Student: The target is ThiS, a thiamine biosynthesis protein from Streptomycetaceae.

Target sequence: MIIVCAGSLLRFADYRREIPVDAPTVRAALAHLAREHPALGAVLLDDRGALRRHHRLLRGGDLLTDDGLDLPVADRDRVEILTSISGG

Starting minibinder: LSALFRMIREFFRRGPGRAHVFMRWILKNYPAEEIIEVAELVISGRSEPVSPAMLQFVIDLPYDLIALAKERGDTKAAERYERYAKRLEPLQ

Predicted structure:
């Protein structure tokens, strides 16, 4: 699968917009991403390894729910990380 | 005020559904220099007041410019945009 980063998150991903990750699920891909990019992992995941609430994930343009993180992924799947816009 | 600034303002005035699609469209269709000028204007506080959502959207644009410059191998542009982004970070 491919993880897509944008905006200020790019600072923590060596400015790579597309990061190929070989993982069976989105949850496993995020764990792998956090090991390869510890600073990105710290901004995306809480202490328990769960996605922080102000981030959302799109798979093929559709929002992923927590249940969707454990579904199987294909090699061509693209998952885009969006940061929620808050009041400051 | 540039046409880009007014377009972003109108997008956020209407309710900013699919902001990530709009961001990608801007990055494809506008010169980097114009994007940087708008970002500097808004982040420095020299524009009219903008919503927090619009502010965050504008804050994010320079980082995407850096990534695109690196992808095309334009290291001089990437370094220029990195210096720009670092100069603006204290204002955020």
């Amino acid at each position: 699968m491919i993880i897509v980063c944008a905006g200020s998150l790019l600072r923590f991903a060596d400015y790579r917009r597309e990061i190929p990750v070989d993982a069976p699920t989105v949850r496993a891909a995020l764990a792998h991403l956090a090991r390869e990019h510890p600073a990105l992992g710290a901004v995306l995941l809480d202490d328990r390894g769960a996605l922080r609430r102000h981030h959302r994930l799109l798979r093929g343009g559709d929002l992923l729910t927590d249940d969707g993180l454990d579904l199987p992924v294909a090699d061509r799947d693209r998952v885009e990380i969006l940061t929620s816009i808050s009041g400051g | 005020l540039s046409a880009l600034f007014r377009m972003i303002r109108e997008f956020f005035r209407r309710g900013p559904g699919r902001a990530h699609v709009f961001m990608r469209w801007i990055l494809k269709n506008y010169p980097a220099e114009e994007i940087i000028e708008v970002a500097e204007l808004v982040i420095s506080g020299r524009s009219e007041p903008v919503s927090p959502a619009m502010l965050q959207f504008v804050i994010d644009l320079p980082y995407d410019l850096i990534a695109l410059a690196k992808e095309r191998g334009d290291t001089k542009a990437a370094e220029r945009y990195e210096r720009y982004a670092k100069r603006l970070e204290p204002l955020q």

Where do they meet?

Tutor: The binder's fourth helix lies across target Ala6, Gly7, Ser8, Leu10, Arg11, Tyr15 and Arg17, with one end near Ile85. Its second helix reaches target Leu58, Glu80 and Leu82. All structures and effects on binding here come from computation, not experiment.

Student: Let's call the best design so far the baseline, and make each substitution on that binder. What happens to binding with tyrosine 63 to glutamine and aspartate 64 to serine?

Tutor: It is predicted to drop sharply. Binder Tyr63 rests against target Gly7, Ser8, Arg11 and Tyr15, while binder Asp64 hydrogen-bonds to the Gly7 backbone. The mutant cannot be placed reliably on the target, and the two effects cannot be separated.

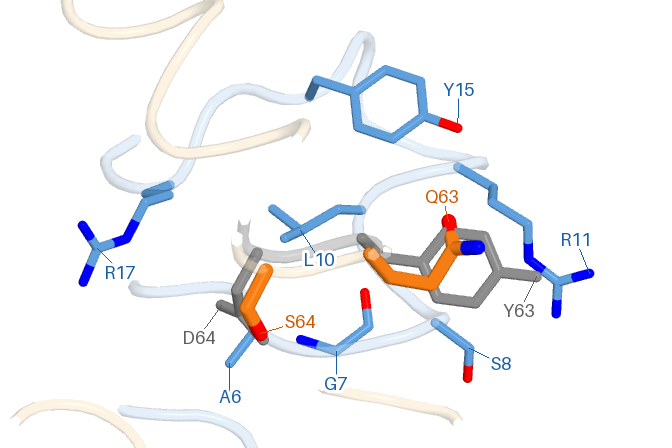
Tyrosine 63 to glutamine and aspartate 64 to serine, overlaid on the earlier pose near target Gly7 and Tyr15, with old side chains gray, new ones orange and target residues blue. Each close-up shows one of several predicted models, with close polar atoms joined by dashes; the text counts only contacts that most of the models share.

Student: Does binding rise after leucine 68 to methionine?

Tutor: Yes, predicted binding rises, and this mutant becomes the baseline. Both side chains lie against target Arg17, so the contacts don't explain the gain. Flexible, unbranched methionine may fit along the arginine more comfortably.

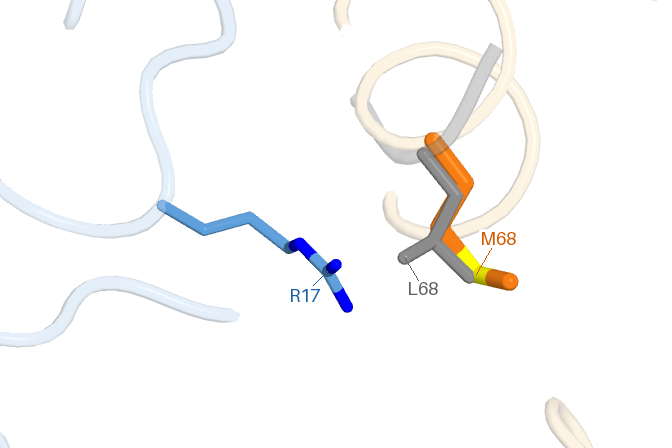
Leucine 68 to methionine, beside target Arg17.

Student: If we change aspartate 64 to leucine and glutamate 82 to tryptophan, do we lose affinity?

Tutor: Yes, computed affinity falls steeply, and no dependable pose emerges. Leucine's side chain cannot hydrogen-bond to the target's Gly7 backbone, a plausible cause. Binder Glu82 only grazes target Tyr15, but a bulky tryptophan there could also interfere.

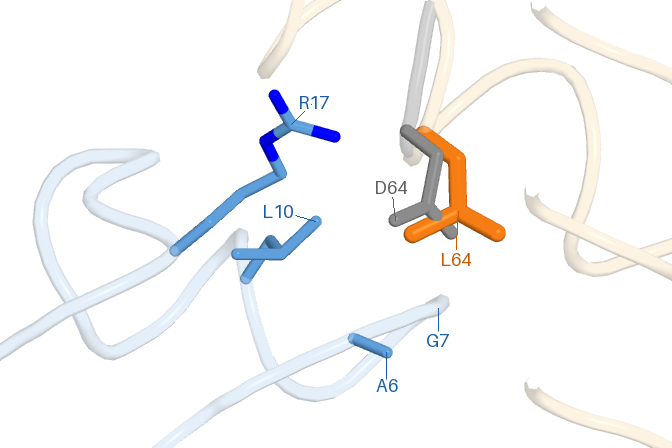
Aspartate 64 to leucine, overlaid on the earlier pose near target Ala6, Gly7, Leu10 and Arg17.

Student: What happens with aspartate 60 to valine?

Tutor: Binding is expected to go down. Valine still touches target Gly7 but gives up aspartate's hydrogen bond to the Ser8 backbone. The salt bridge from binder Glu89 to target Arg11 also disappears. Those losses may outweigh a new contact between binder Tyr63 and target Leu10.

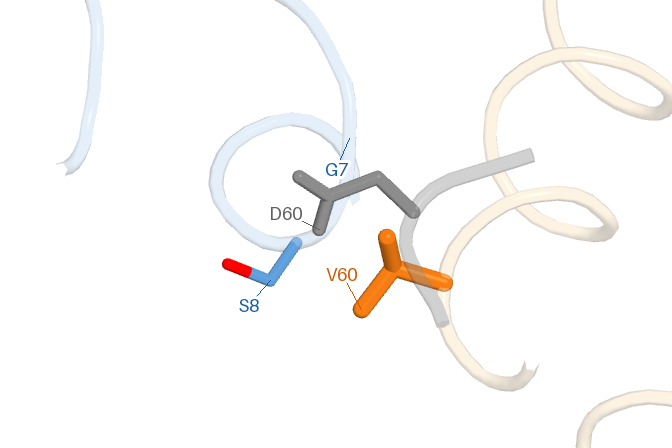
Aspartate 60 to valine, beside target Gly7 and Ser8.

Student: Does binding rise after tyrosine 63 to glutamate?

Tutor: No, modelled binding falls heavily, with no trustworthy placement. This substitution isolates position 63. Its broad ring covers the target from Gly7 to Tyr15, and a smaller, charged side chain probably cannot fill that space or tolerate burial.

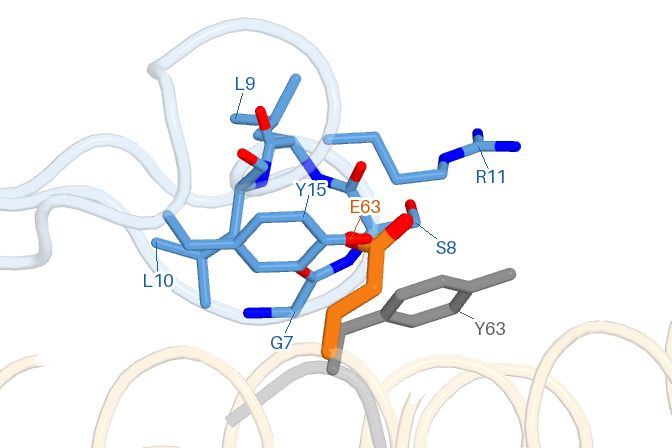
Tyrosine 63 to glutamate, overlaid on the earlier pose near target Gly7, Ser8, Arg11 and Tyr15.

Student: Do we lose affinity with aspartate 60 to histidine and aspartate 64 to leucine?

Tutor: Yes, the predicted loss is large. The aspartates' hydrogen bonds to the target backbone at Ser8 and Gly7 are gone, and the binder sits differently. Both new residues meet target Phe12 and Ala39, and the histidine bonds to the Arg11 backbone, apparently a poor exchange.

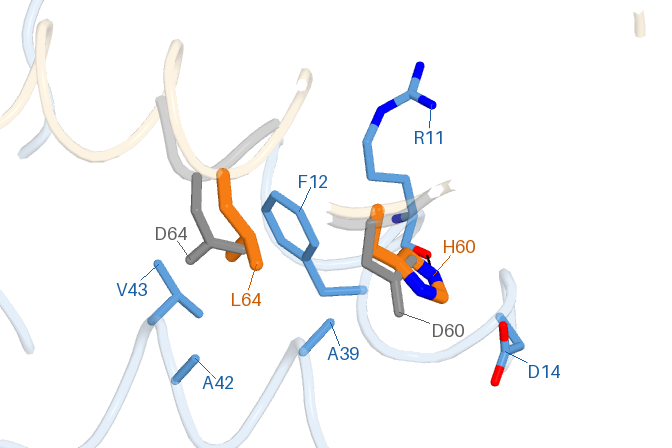
Aspartate 60 to histidine and aspartate 64 to leucine near target Arg11, Phe12 and Ala39, with the old binder overlaid on the new pose.

Student: What happens in the mutant with alanine 67 to glutamate and glutamate 89 to alanine?

Tutor: Computed binding goes far down. Binder Ala67 nestles among target Leu10, Tyr15 and Arg17, and binder Glu89 pairs with target Arg11. The mutant takes another pose, where neither new residue holds a contact. Crowding at 67 or the missing charge at 89 could be responsible.

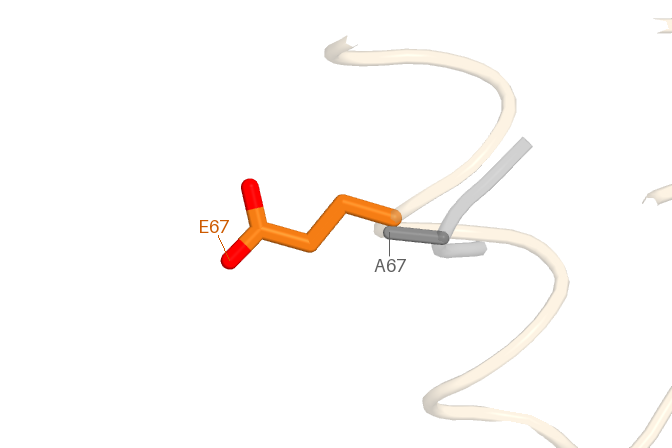
Alanine 67 to glutamate, with the old binder overlaid on the new pose.

Student: Does binding improve after proline 16 to threonine and isoleucine 66 to phenylalanine?

Tutor: No, it is predicted to fall greatly, and the pose becomes uncertain. Binder Pro16 sits in a loop without a lasting target contact, while Ile66 leans on target Tyr15. Phenylalanine might be too bulky there, or losing proline might loosen the loop.

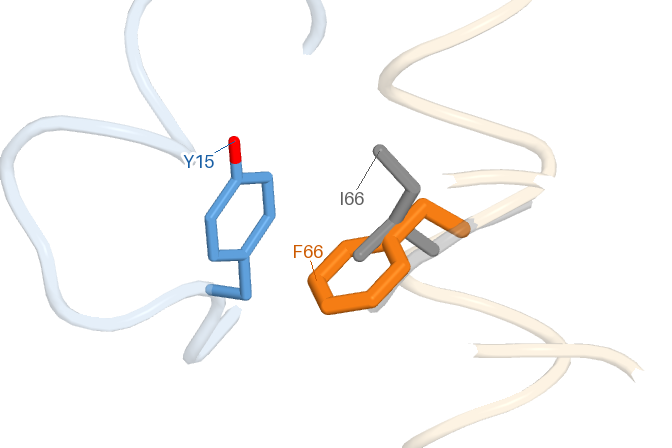
Isoleucine 66 to phenylalanine, beside target Tyr15.

Student: If we change alanine 53 to glutamine and alanine 67 to glutamine, do we lose affinity?

Tutor: Yes, modelled affinity falls. Binder Ala53 has no stable contact in this baseline, whereas Gln53 hydrogen-bonds to target Ser86. Binder Gln67 keeps alanine's target neighbours, Leu10, Tyr15 and Arg17. It may crowd them, but the contacts leave the loss unexplained.

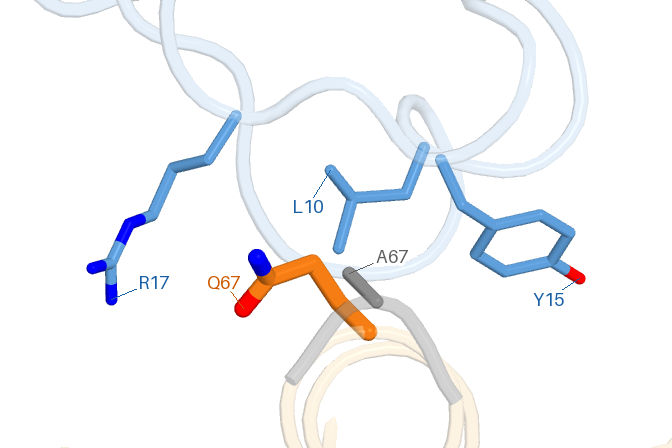
Alanine 67 to glutamine, among target Leu10, Tyr15 and Arg17.

Student: What happens with arginine 24 to asparagine and tyrosine 63 to glutamate?

Tutor: Expected binding goes down sharply. The pose changes, binder position 24 loses its salt bridge to target Glu80, and binder Glu63 merely brushes target Arg11. Since glutamate at 63 is very damaging alone, we learn little about position 24.

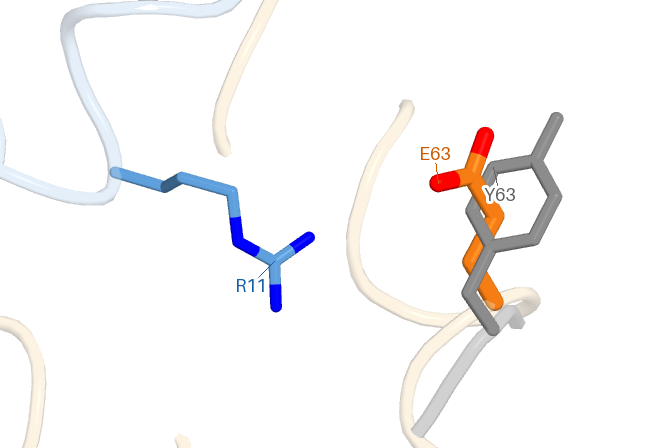
Tyrosine 63 to glutamate near target Arg11, with the old binder overlaid on the new pose.

Student: Does binding rise after alanine 53 to glutamine and tyrosine 63 to leucine?

Tutor: No, the prediction is a steep fall. The glutamine reaches target Ile85, and the leucine retains target Gly7, Arg11 and Tyr15 but not Ser8. Binder Asp60 loses its backbone hydrogen bond, and binder Glu71 approaches the like-charged target Glu18. Hydrophobicity alone may not replace the ring, though two substitutions are involved.

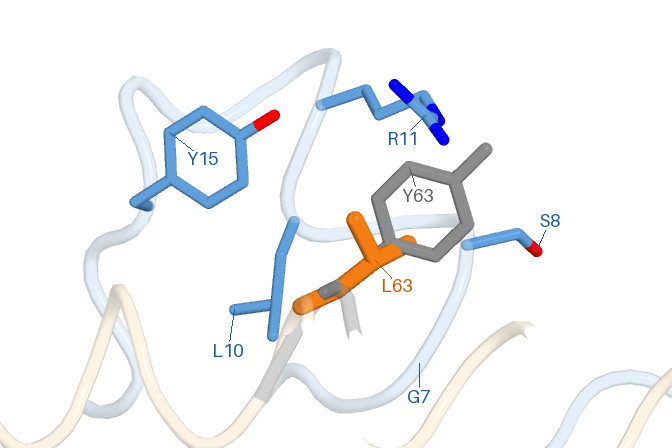
Tyrosine 63 to leucine, near target Gly7, Ser8, Arg11 and Tyr15.

Student: Does methionine 23 to isoleucine cost us affinity?

Tutor: Yes, computed affinity falls. Methionine's faint contact with target Ala6 disappears, which seems too little to explain it. Isoleucine branches close to the backbone and may suit the second helix less well.

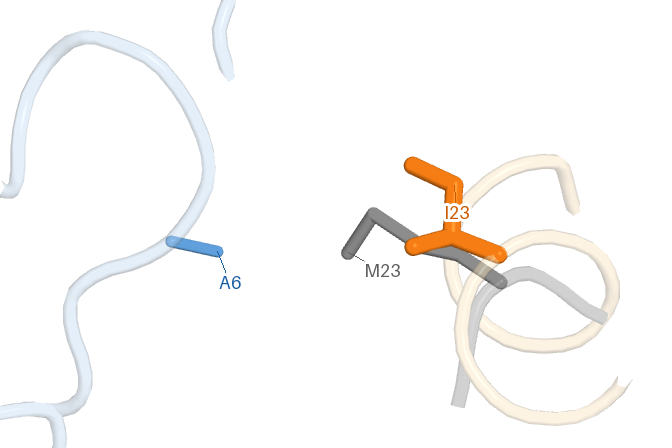
Methionine 23 to isoleucine, near target Ala6.

Student: What happens with valine 21 to glutamate?

Tutor: Binding is predicted to stay about level, so the baseline stands. Neither side chain holds a contact with the target, which probably explains why a charge is tolerated.

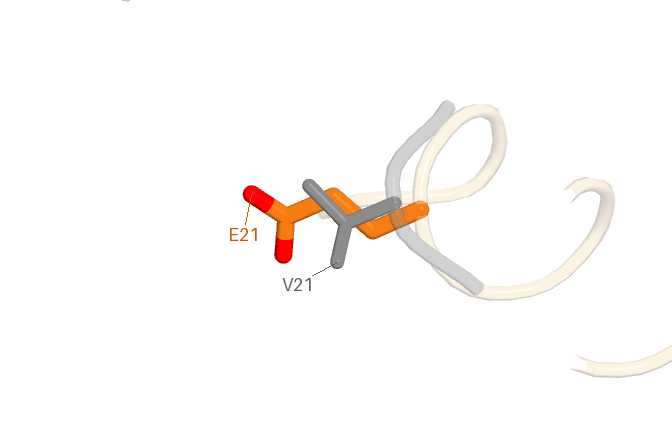
Valine 21 to glutamate on the binder.

Student: Does binding rise after arginine 24 to asparagine and aspartate 60 to valine?

Tutor: No, modelled binding falls. Short, neutral asparagine scarcely reaches target Glu80, ending that salt bridge. As with valine alone, the hydrogen bond to target Ser8 and the salt bridge to target Arg11 vanish, so asparagine's share is unclear.

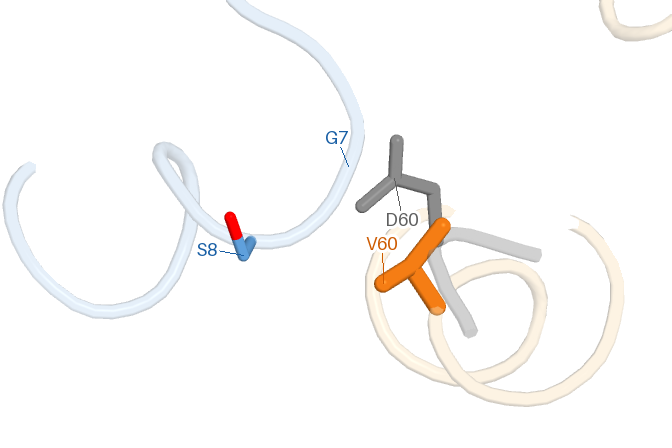
Aspartate 60 to valine, next to target Gly7 and Ser8.

Student: If we change arginine 24 to lysine and glutamate 40 to aspartate, do we lose affinity?

Tutor: No, we gain predicted affinity, and both substitutions join the baseline. Lysine keeps the positive charge that pairs with target Glu80, while binder position 40 makes no consistent contact either way. Binder Tyr63 and Asp64 now touch target Leu10, and binder Gln92 meets target Arg11. That packing may offset losing binder Asp60's hydrogen bond and Glu89's salt bridge, but neither substitution can take the credit alone.

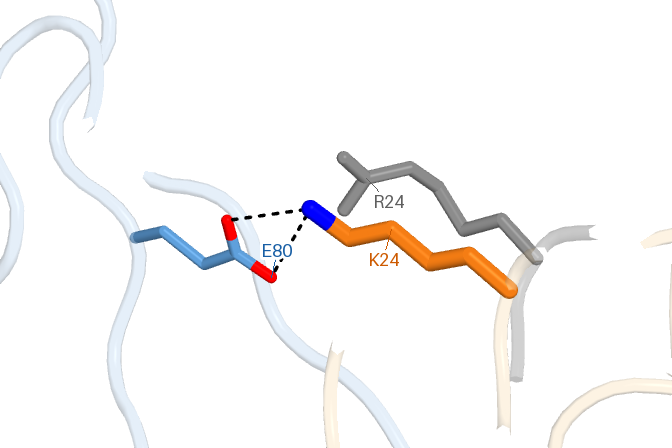
Arginine 24 to lysine, beside target Glu80.

Student: What happens with alanine 53 to valine and phenylalanine 57 to leucine?

Tutor: Computed binding stays roughly put, and we keep the baseline. Valine rests more fully on target Ile85 than alanine does, while leucine nearly lets go of phenylalanine's contact there. The effects may cancel.

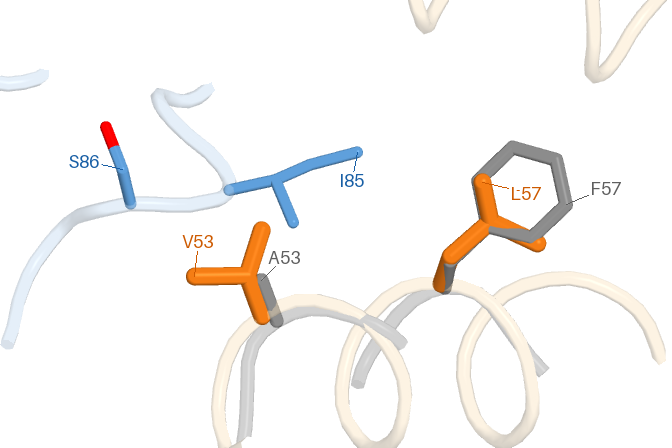
Alanine 53 to valine and phenylalanine 57 to leucine, near target Ile85 and Ser86.

Student: Does binding rise after phenylalanine 12 to valine and methionine 23 to arginine?

Tutor: Yes, it is predicted to rise, making this mutant the baseline. Valine drops phenylalanine's glancing contact with target Ile85, and binder Pro16 now settles against that residue. Arginine, like methionine, only skims target Ala6. The loop contact may help, but the cause is unresolved.

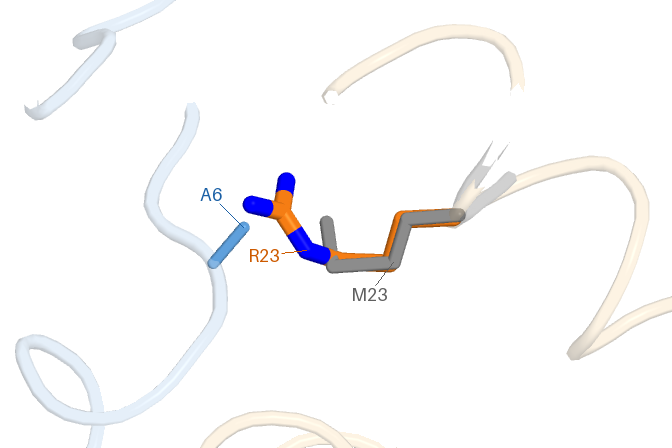
Methionine 23 to arginine, near target Ala6.

Student: Do we lose affinity with lysine 24 to arginine and isoleucine 66 to alanine?

Tutor: Yes, expected affinity falls a long way. Arginine preserves the salt bridge to target Glu80. Alanine still touches target Tyr15, but binder Lys70 leaves that ring for the target's Asp14 backbone. Thinner cover over Tyr15 is a plausible cause, although undoing the lysine may contribute.

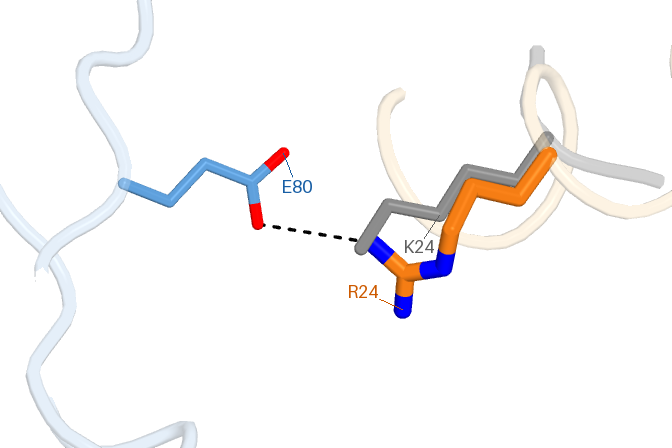
Lysine 24 to arginine, beside target Glu80.

Student: Which design comes out best overall?

Tutor: The one carrying leucine 68 to methionine, arginine 24 to lysine, glutamate 40 to aspartate, phenylalanine 12 to valine and methionine 23 to arginine. Its predicted binding is far better than the starting design's, and its interface is modelled with confidence.

Final sequence: LSALFRMIREFVRRGPGRAHVFRKWILKNYPAEEIIEVADLVISGRSEPVSPAMLQFVIDLPYDLIAMAKERGDTKAAERYERYAKRLEPLQ

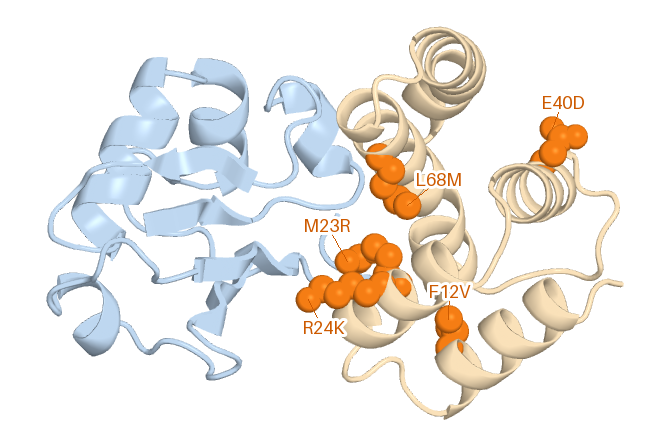
The whole final complex, with the target pale blue, the binder pale orange and side chains that differ from the start as orange spheres.

Student: So what does this target want from a binder?

Tutor: The predictions favor a helix fitted closely to the target from Gly7 to Arg17. The clearest preference is for aromatic Tyr63 on the binder, and Asp60 does better than valine. Paired substitutions suggest, less firmly, keeping binder Asp64 to bond with the target's Gly7 backbone, small Ala67 beside target Leu10, and medium-sized, hydrophobic Ile66 against target Tyr15.

Around that core, they favor binder Met68 over leucine and a positive residue at 24 facing target Glu80. Binder position 23 appears to suit long, flexible side chains. In the final model, binder His20 also covers target Leu58 and Leu82, binder Gln56 bonds to the target backbone around Ile85, and binder Glu71 and Glu89 pair with target Arg17 and Arg11, though none is tested alone.

The predictions argue against glutamate at 63, valine at 60 and isoleucine at 23. More tentatively, they discourage any loss of the ring at 63, removing the carboxylate at 64, enlarging 67, or making 66 much larger or smaller.